A binder for this site on glutaredoxin from Micrococcaceae had to cover a mostly helical surface where nonpolar side chains lie among amides and positively charged groups. The chemical problem was to shield the former from water while leaving the latter with partners or solvent.

Target sequence: MALEVTVHTKDACGECVKTKNALNLRQVPHQTIHVADDQVEKIEQLRDIAEQMGVGATMPFVQVIDTTTGEAEQWFGHRPDKIVEHITTKRSRKQS

Starting minibinder, 90 residues: SYSFEDLAEKVSASQESLDDFADAVERGEVTIRTEEDAERAADKFVEFRDANDNPATAEQWENLHNFLKSYGASDKVLDRFFRIVFRKLA

A model of the two together, with the target as the first chain:
């Protein structure tokens, strides 16, 4: 089983640091995409995604794709509950 | 003083132990902001500690350090936390 985890970050983002540290501690490989303040189109795309989800576009933005099933999850902010539910739990379920 | 290599060699703790402890920090069950917190947090780590054939590596101990720092622990608090863990389990 392989999860593709992508973390979108911005400058001066403590929540981004918490998310990356949580993933690193759990040895979760992930790609980081830095969104610079002048990338106006990318920022607007993220705001549109957050609006469609009914949430605020507070960084980080995290995407998880299960490459075996094609299932995808995404969220904004540092969400340890989502990390457990969609990353840590999926990695461990193969053992039972 | 200790190093992350010393922790990996001398503190028998599984990777799962570090994960369980980190979960408690994220749930707010463990606070790691003051030196007084460091002793209570170390006692909690001892409760979660389990040794098995999958021990935490030096890199994982360093990752725990960085994780705790993101939850507000100063370098001084972290030093105290890890010294207490080392003293109790090494």
């Amino acid at each position: 089983m392989a999860l593709e985890v992508t973390v979108h970050t911005k400058d001066a983002c403590g929540e981004c640091v918490k998310t990356k540290n949580a993933l690193n501690l759990r040895q979760v490989p992930h790609q980081t995409i830095h969104v610079a303040d002048d990338q106006v189109e990318k920022i607007e795309q993220l705001r549109d995604i957050a609006e469609q989800m009914g949430v605020g576009a507070t960084m980080p933005f995290v995407q998880v794709i299960d490459t075996t099933t094609g299932e995808a999850e995404q969220w904004f902010g540092h969400r340890p509950d989502k990390i457990v539910e969609h990353i840590t739990t999926k990695r461990s379920r193969k053992q039972s | 003083s200790y190093s992350f290599e010393d922790l990996a060699e001398k503190v028998s703790a599984s990777q799962e132990s570090l994960d369980d402890f980190a979960d408690a920090v994220e749930r707010g069950e463990v606070t790691i902001r003051t030196e007084e917190d460091a002793e209570r947090a170390a006692d909690k780590f001892v409760e979660f500690r389990d040794a098995n054939d999958n021990p935490a590596t030096a890199e994982q101990w360093e990752n725990l350090h960085n994780f705790l720092k993101s939850y507000g622990a100063s370098d001084k608090v972290l030093d105290r936390f890890f010294r207490i863990v080392f003293r109790k389990l090494a």

All structures and binding changes here were predicted by computation, and none was checked by measurement.

The starting binder met the target with helices 2 and 4. Helix 2 reached target R26, Q27 and P80, while helix 4 lay along the target's surface from K18 to Q27 and also reached its H78. Each replacement was made in the working design, meaning the best one up to that point.

## Design 1: F48I

Binder F48, in helix 3, had no steady contact with the target. With F48I in place, predicted binding was stronger than for the starting binder, and this became the working design. I48 also stayed off the target, but binder S70 gained a hydrogen bond to target N21. Altered packing within the binder may have adjusted helix 4.

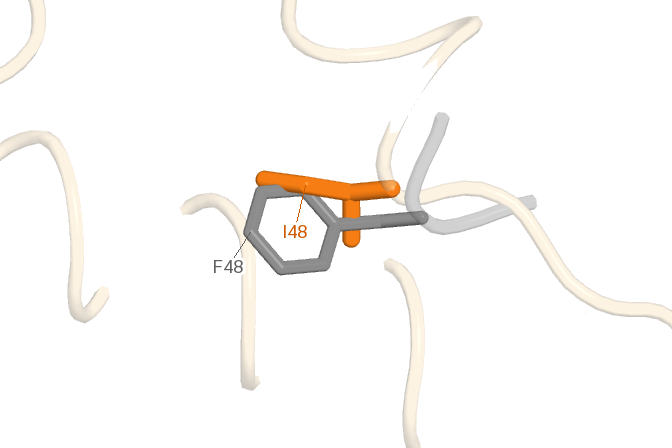
F48I, with the old side chain in gray and the new in orange; target residues, blue in close-ups, are too distant to appear here. Throughout, dashed lines are the polar contacts of just the one model drawn; the text follows the consensus of the predictions, so the two can differ.

## Design 2: L64E

Binder L64, in helix 4, rested against target L25. The L64E change hurt predicted binding badly and was dropped. No reliable bound arrangement emerged, probably because a carboxylate is costly to bury against a leucine.

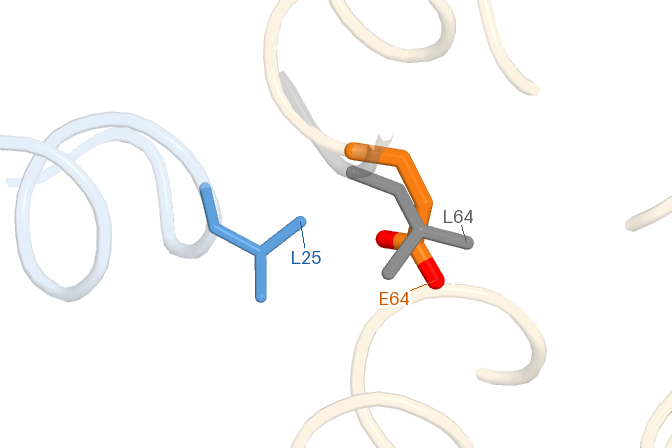
L64E beside target L25.

## Design 3: F67M

Binder F67, in helix 4, covered target N21, A22 and L25. For the F67M variant, the computed strength of binding shrank sharply, so F67 stayed. The binder could not be placed with confidence. Methionine is nonpolar, but its slender, flexible chain may have supported this patch poorly.

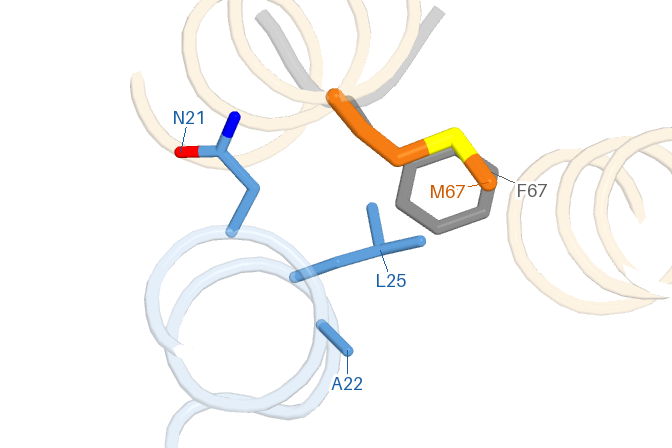
F67M with target N21, A22 and L25.

## Design 4: E26Q

Binder E26, in helix 2, formed a salt bridge with target R26, hydrogen-bonded to target H78 and leaned on target P80. When E26Q was made, predicted binding went far down, and the replacement was discarded. The complex was left uncertain. Glutamine has nearly the shape of glutamate, which points to the lost charge as the cause.

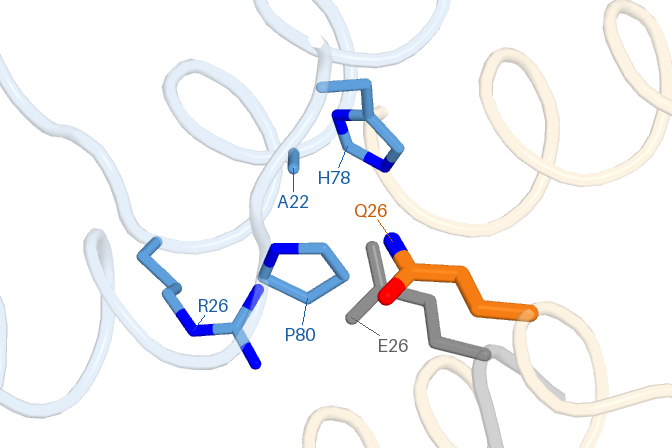
E26Q among target A22, R26, H78 and P80.

## Design 5: D19Q

Binder D19, in helix 2, only grazed target L25 and R26. Introducing D19Q lowered modelled binding greatly, and D19 was retained. There was no dependable complex to inspect, but a negative charge near target R26 may have been useful even without close contact.

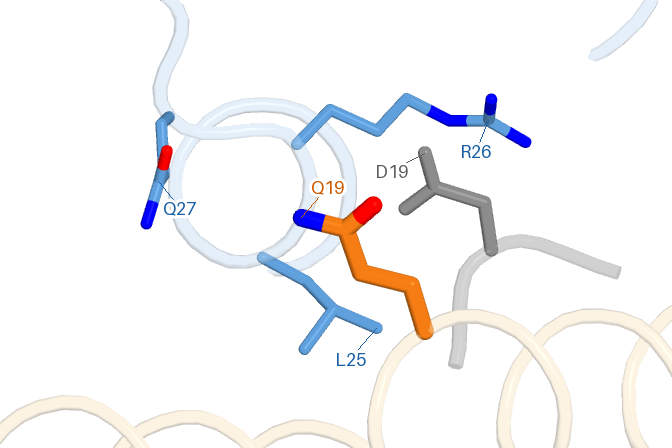
D19Q near target L25, R26 and Q27.

## Design 6: D19W

D19W put a large aromatic ring where the aspartate had brushed target L25 and R26. Given this replacement, expected binding was diminished, and the working design was unchanged. W19 lay against both residues and hydrogen-bonded to the backbone of target L25, while binder F67 lost contact with target A22. The added contacts apparently did not repay the loss of the charge.

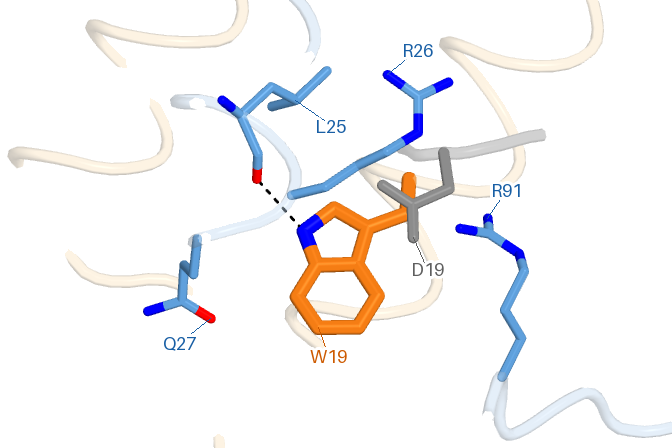
D19W with target L25, R26, Q27 and R91.

## Design 7: I84T

Binder I84, in helix 5, made no lasting contact with the target. With I84T in place, predicted binding was about the same as for the working design, which kept I84. The threonine was also outside the interface, which probably explains the lack of effect.

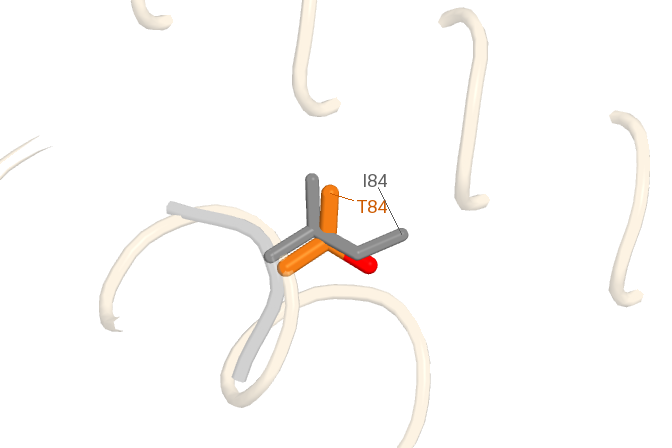
I84T, with no target residue near enough to show.

## Design 8: A56V

Binder A56 sat in a loop, without steady target contact. The A56V change helped predicted binding and was carried forward. V56 did not engage the target either, although binder Q15 now settled against target Q27. A bulkier side chain might have steadied the loop, but the contacts did not establish a cause.

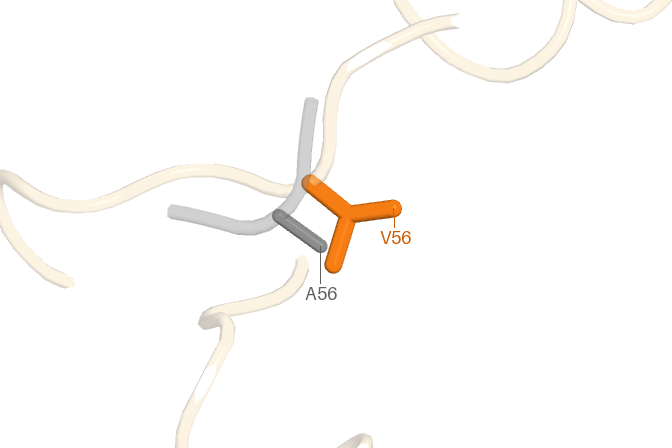
A56V, with no target residue in drawing range.

## Design 9: N63S

Binder N63, in helix 4, lay against target N24 and L25. For the N63S variant, the computed strength of binding persisted at about the same level, and N63 was kept. Serine still touched target L25 but no longer N24, suggesting that the longer side chain's reach added little.

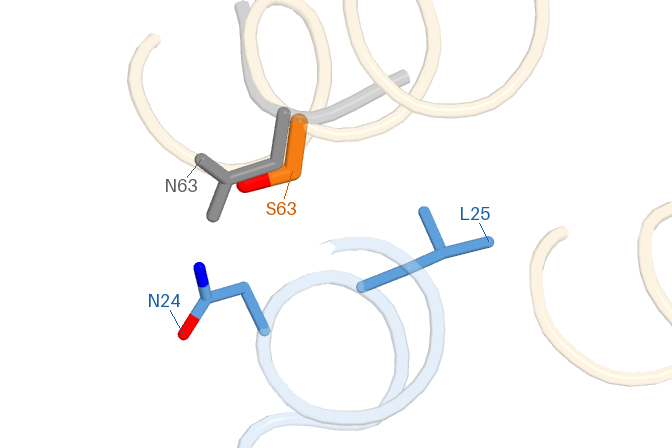
N63S beside target N24 and L25.

## Design 10: E26I

E26I placed a branched hydrocarbon where the binder's glutamate had engaged target R26, H78 and P80. When it was made, predicted binding went down steeply, so E26 remained. No trustworthy bound structure was obtained. Isoleucine could in principle lie against a proline, but it can form neither the salt bridge nor the hydrogen bond, a likely reason for the drop.

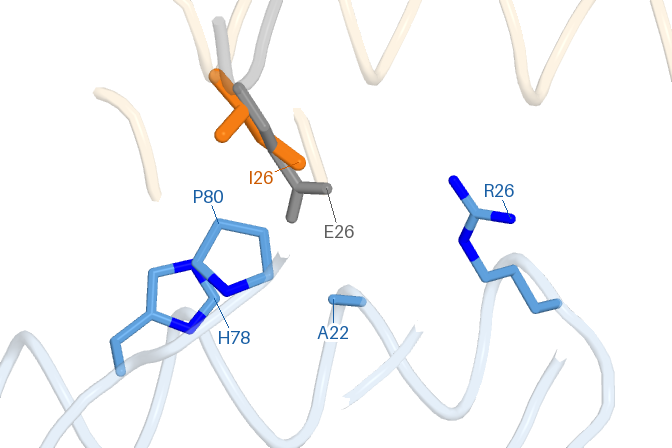
E26I with target A22, R26, H78 and P80.

## Design 11: D19E

D19E lengthened by one methylene the binder aspartate that skimmed target L25 and R26. Introducing it raised predicted binding, and it joined the working design. E19 rested against target R26, binder A22 met target L25, and binder Q60 gained a hydrogen bond to target Q27. Glutamate probably suited the position by adding reach while keeping the negative charge.

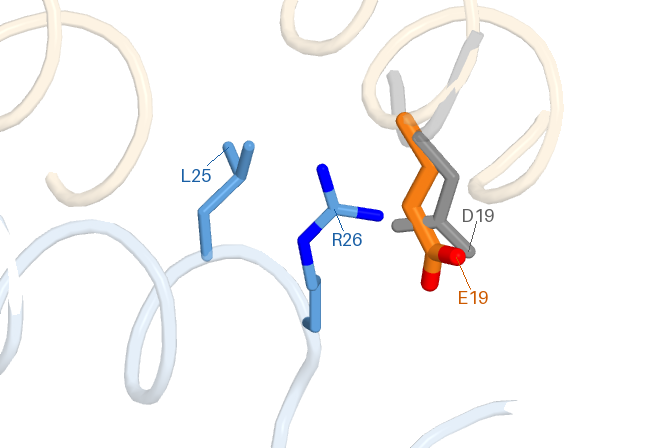
D19E next to target L25 and R26.

## Design 12: F67I

The ring of binder F67 still spanned target N21, A22 and L25. Given F67I, expected binding was much diminished, and the replacement was rejected. I67 touched target N21 and L25 but not A22. Elsewhere, binder Q15 and A22 lost their packing against the target, binder Q60 moved its hydrogen bond from target Q27 to the L25 backbone, and binder N63 met target L25. Isoleucine branches next to the backbone, which may have disturbed how the helices sat.

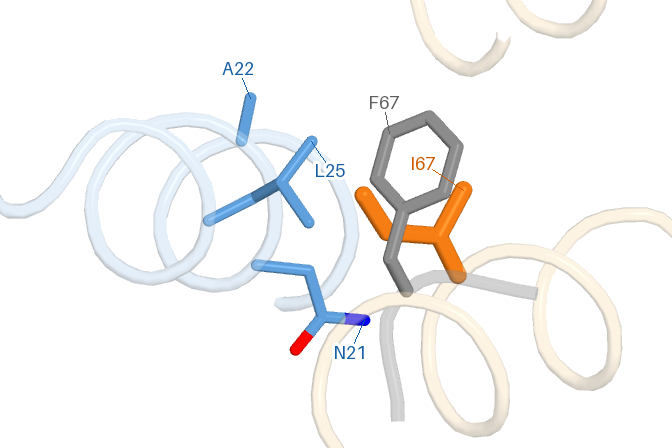
F67I facing target N21, A22 and L25.

## Design 13: E26Q

E26Q came up again, now alongside A56V/D19E, in a binder whose E26 paired with target R26 and touched target P80. With it in place, predicted binding was far weaker than for the working design, so E26 stayed. Once more the binder had no reliable placement. The glutamate at binder position 19 apparently could not make up for the missing charge.

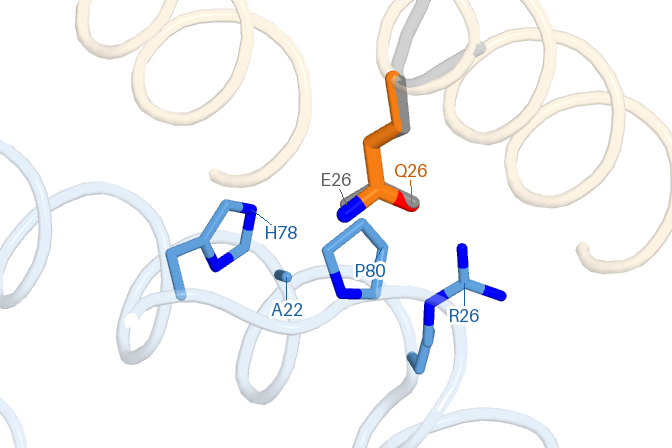
E26Q overlaid on the earlier design's pose, with target A22, R26, H78 and P80.

## Design 14: K10R

Binder K10, in helix 1, had no persistent target contact. The K10R change was roughly neutral for predicted binding and was not adopted. R10 likewise stayed clear of the target. Binder E19 gained a salt bridge to target R91 and binder F67 lost contact with target N21, shifts that may have been minor or offset each other.

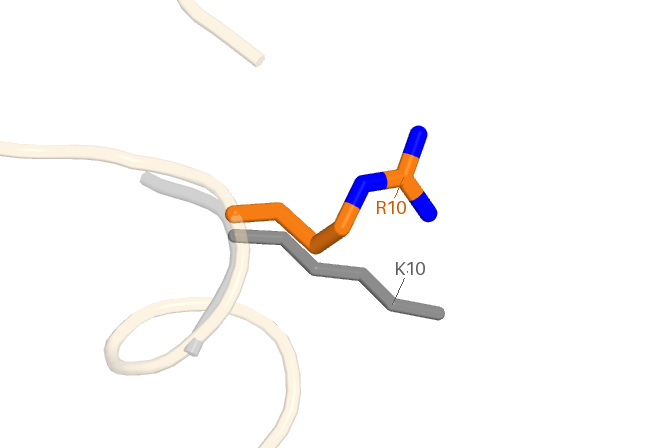
K10R, too far from the target for any of its residues to be drawn.

## Design 15: F67L

F67L removed the binder's aromatic ring from over target N21, A22 and L25. For this variant, the modelled strength of binding held about level, and the working design kept F67. L67 touched target N21 and L25, and binder N63 also met L25. Since leucine, like isoleucine, missed target A22, side-chain shape probably mattered more than that contact or aromaticity.

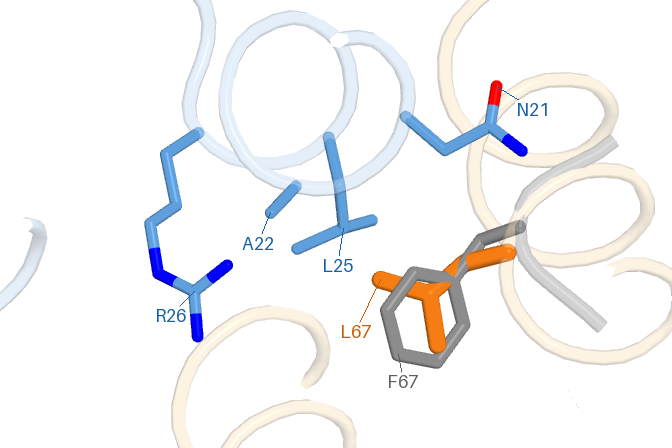
F67L with target N21, A22, L25 and R26.

## Design 16: E26D

E26D shortened the binder's acidic side chain that paired with target R26 and lay on target P80. When it was made, predicted binding went far down, and it was set aside. D26 nevertheless kept both contacts and hydrogen-bonded to target H78, while binder Q60 switched its hydrogen bond from target Q27 to the L25 backbone. These contacts did not explain so large a loss, though the shorter reach may have strained their geometry.

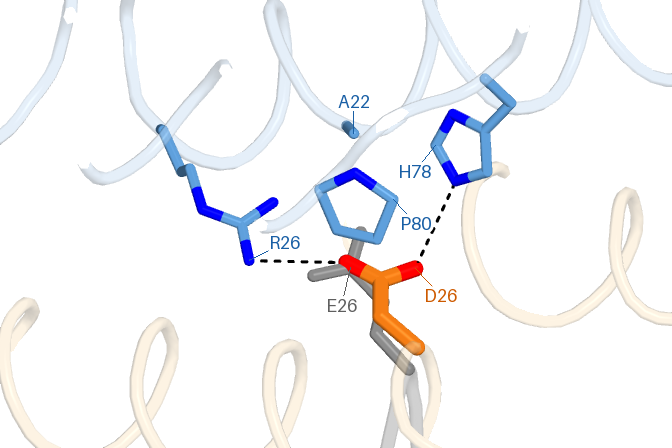
D26 from the E26D replacement among target A22, R26, H78 and P80.

## Design 17: N66D

Binder N66, in helix 4, hydrogen-bonded through its backbone to target N21. Introducing N66D left predicted binding essentially intact, and N66 was retained. D66 made the same bond, although binder Q60 lost its hydrogen bond to target Q27. A contact made by the backbone presumably depended little on the side chain.

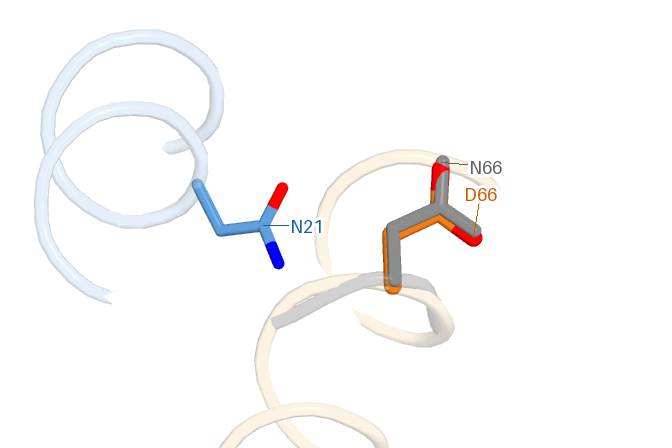
N66D beside target N21.

## Design 18: E19L

Binder E19 lay along target R26. Given E19L, expected binding was diminished, so the glutamate stayed. L19 touched target L25 and R26, and binder N63 reached target L25, but binder Q15 and A22 lost their packing against the target. As with tryptophan, extra nonpolar contact seemed a poor exchange for the charge.

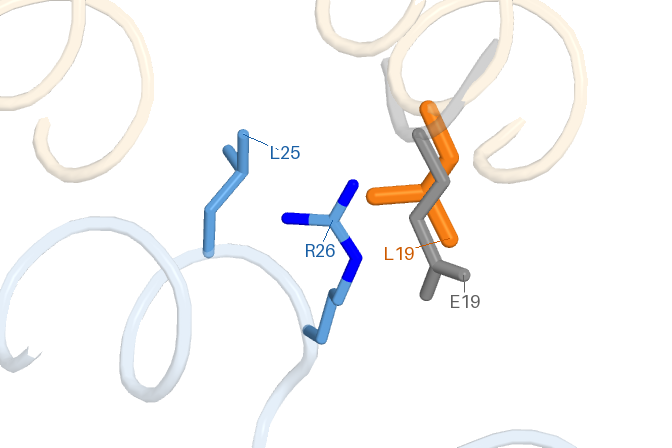
E19L against target L25 and R26.

## Design 19: D23E

Binder D23, in helix 2, formed a salt bridge with target R26. With D23E in place, predicted binding was stronger than for the working design, and the replacement was kept. E23 gave up the salt bridge and only brushed target R26 and V84, so the contacts did not account for the gain. The longer side chain may have eased crowding around the arginine while keeping a negative charge nearby.

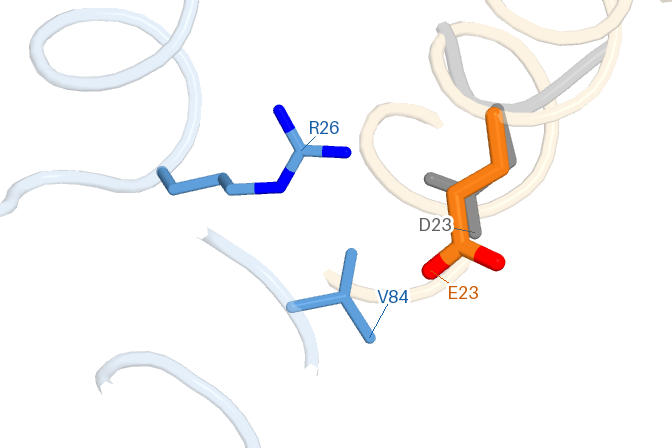
D23E near target R26 and V84.

## The best design and what the predictions favored

The best design overall was design 19, carrying D19E/D23E/F48I/A56V. Its predicted binding was far stronger than that of the starting binder, and its interface was modelled with confidence.

Final sequence: SYSFEDLAEKVSASQESLEDFAEAVERGEVTIRTEEDAERAADKFVEIRDANDNPVTAEQWENLHNFLKSYGASDKVLDRFFRIVFRKLA

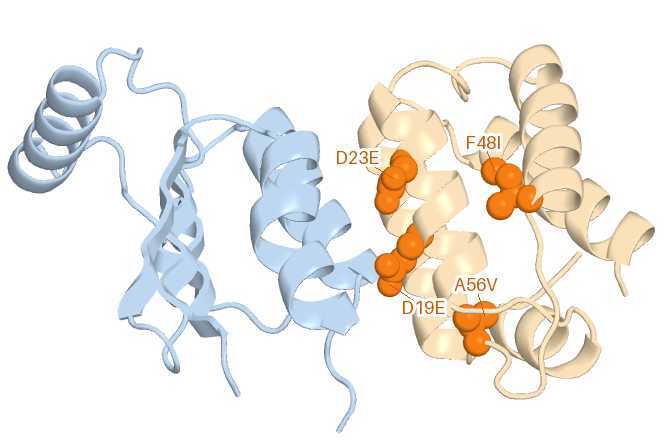
The whole final complex, with the target in pale blue, the binder in pale orange and the side chains of D19E/D23E/F48I/A56V as orange spheres.

The predictions favored an acidic helix 2 facing target R26. Binder position 26 appeared to need both the charge and the length of glutamate, since glutamine, isoleucine and aspartate all fared far worse. Glutamate also outperformed aspartate at positions 19 and 23, and every uncharged replacement at 19 lost ground, even those that touched more of the target.

On helix 4, they favored nonpolar cover for target L25, with leucine at binder position 64 and phenylalanine or leucine at 67. Around this patch, binder Q15, Q60, N63, N66, S70 and Y71 supplied hydrogen bonds, with serine tolerated at 63 and aspartate at 66. Binder I48 and V56 seemed to help indirectly. The choices to avoid, as far as the predictions went, were neutralizing binder position 19 or 26, shortening 26, putting an acid at 64, and using methionine or isoleucine at 67.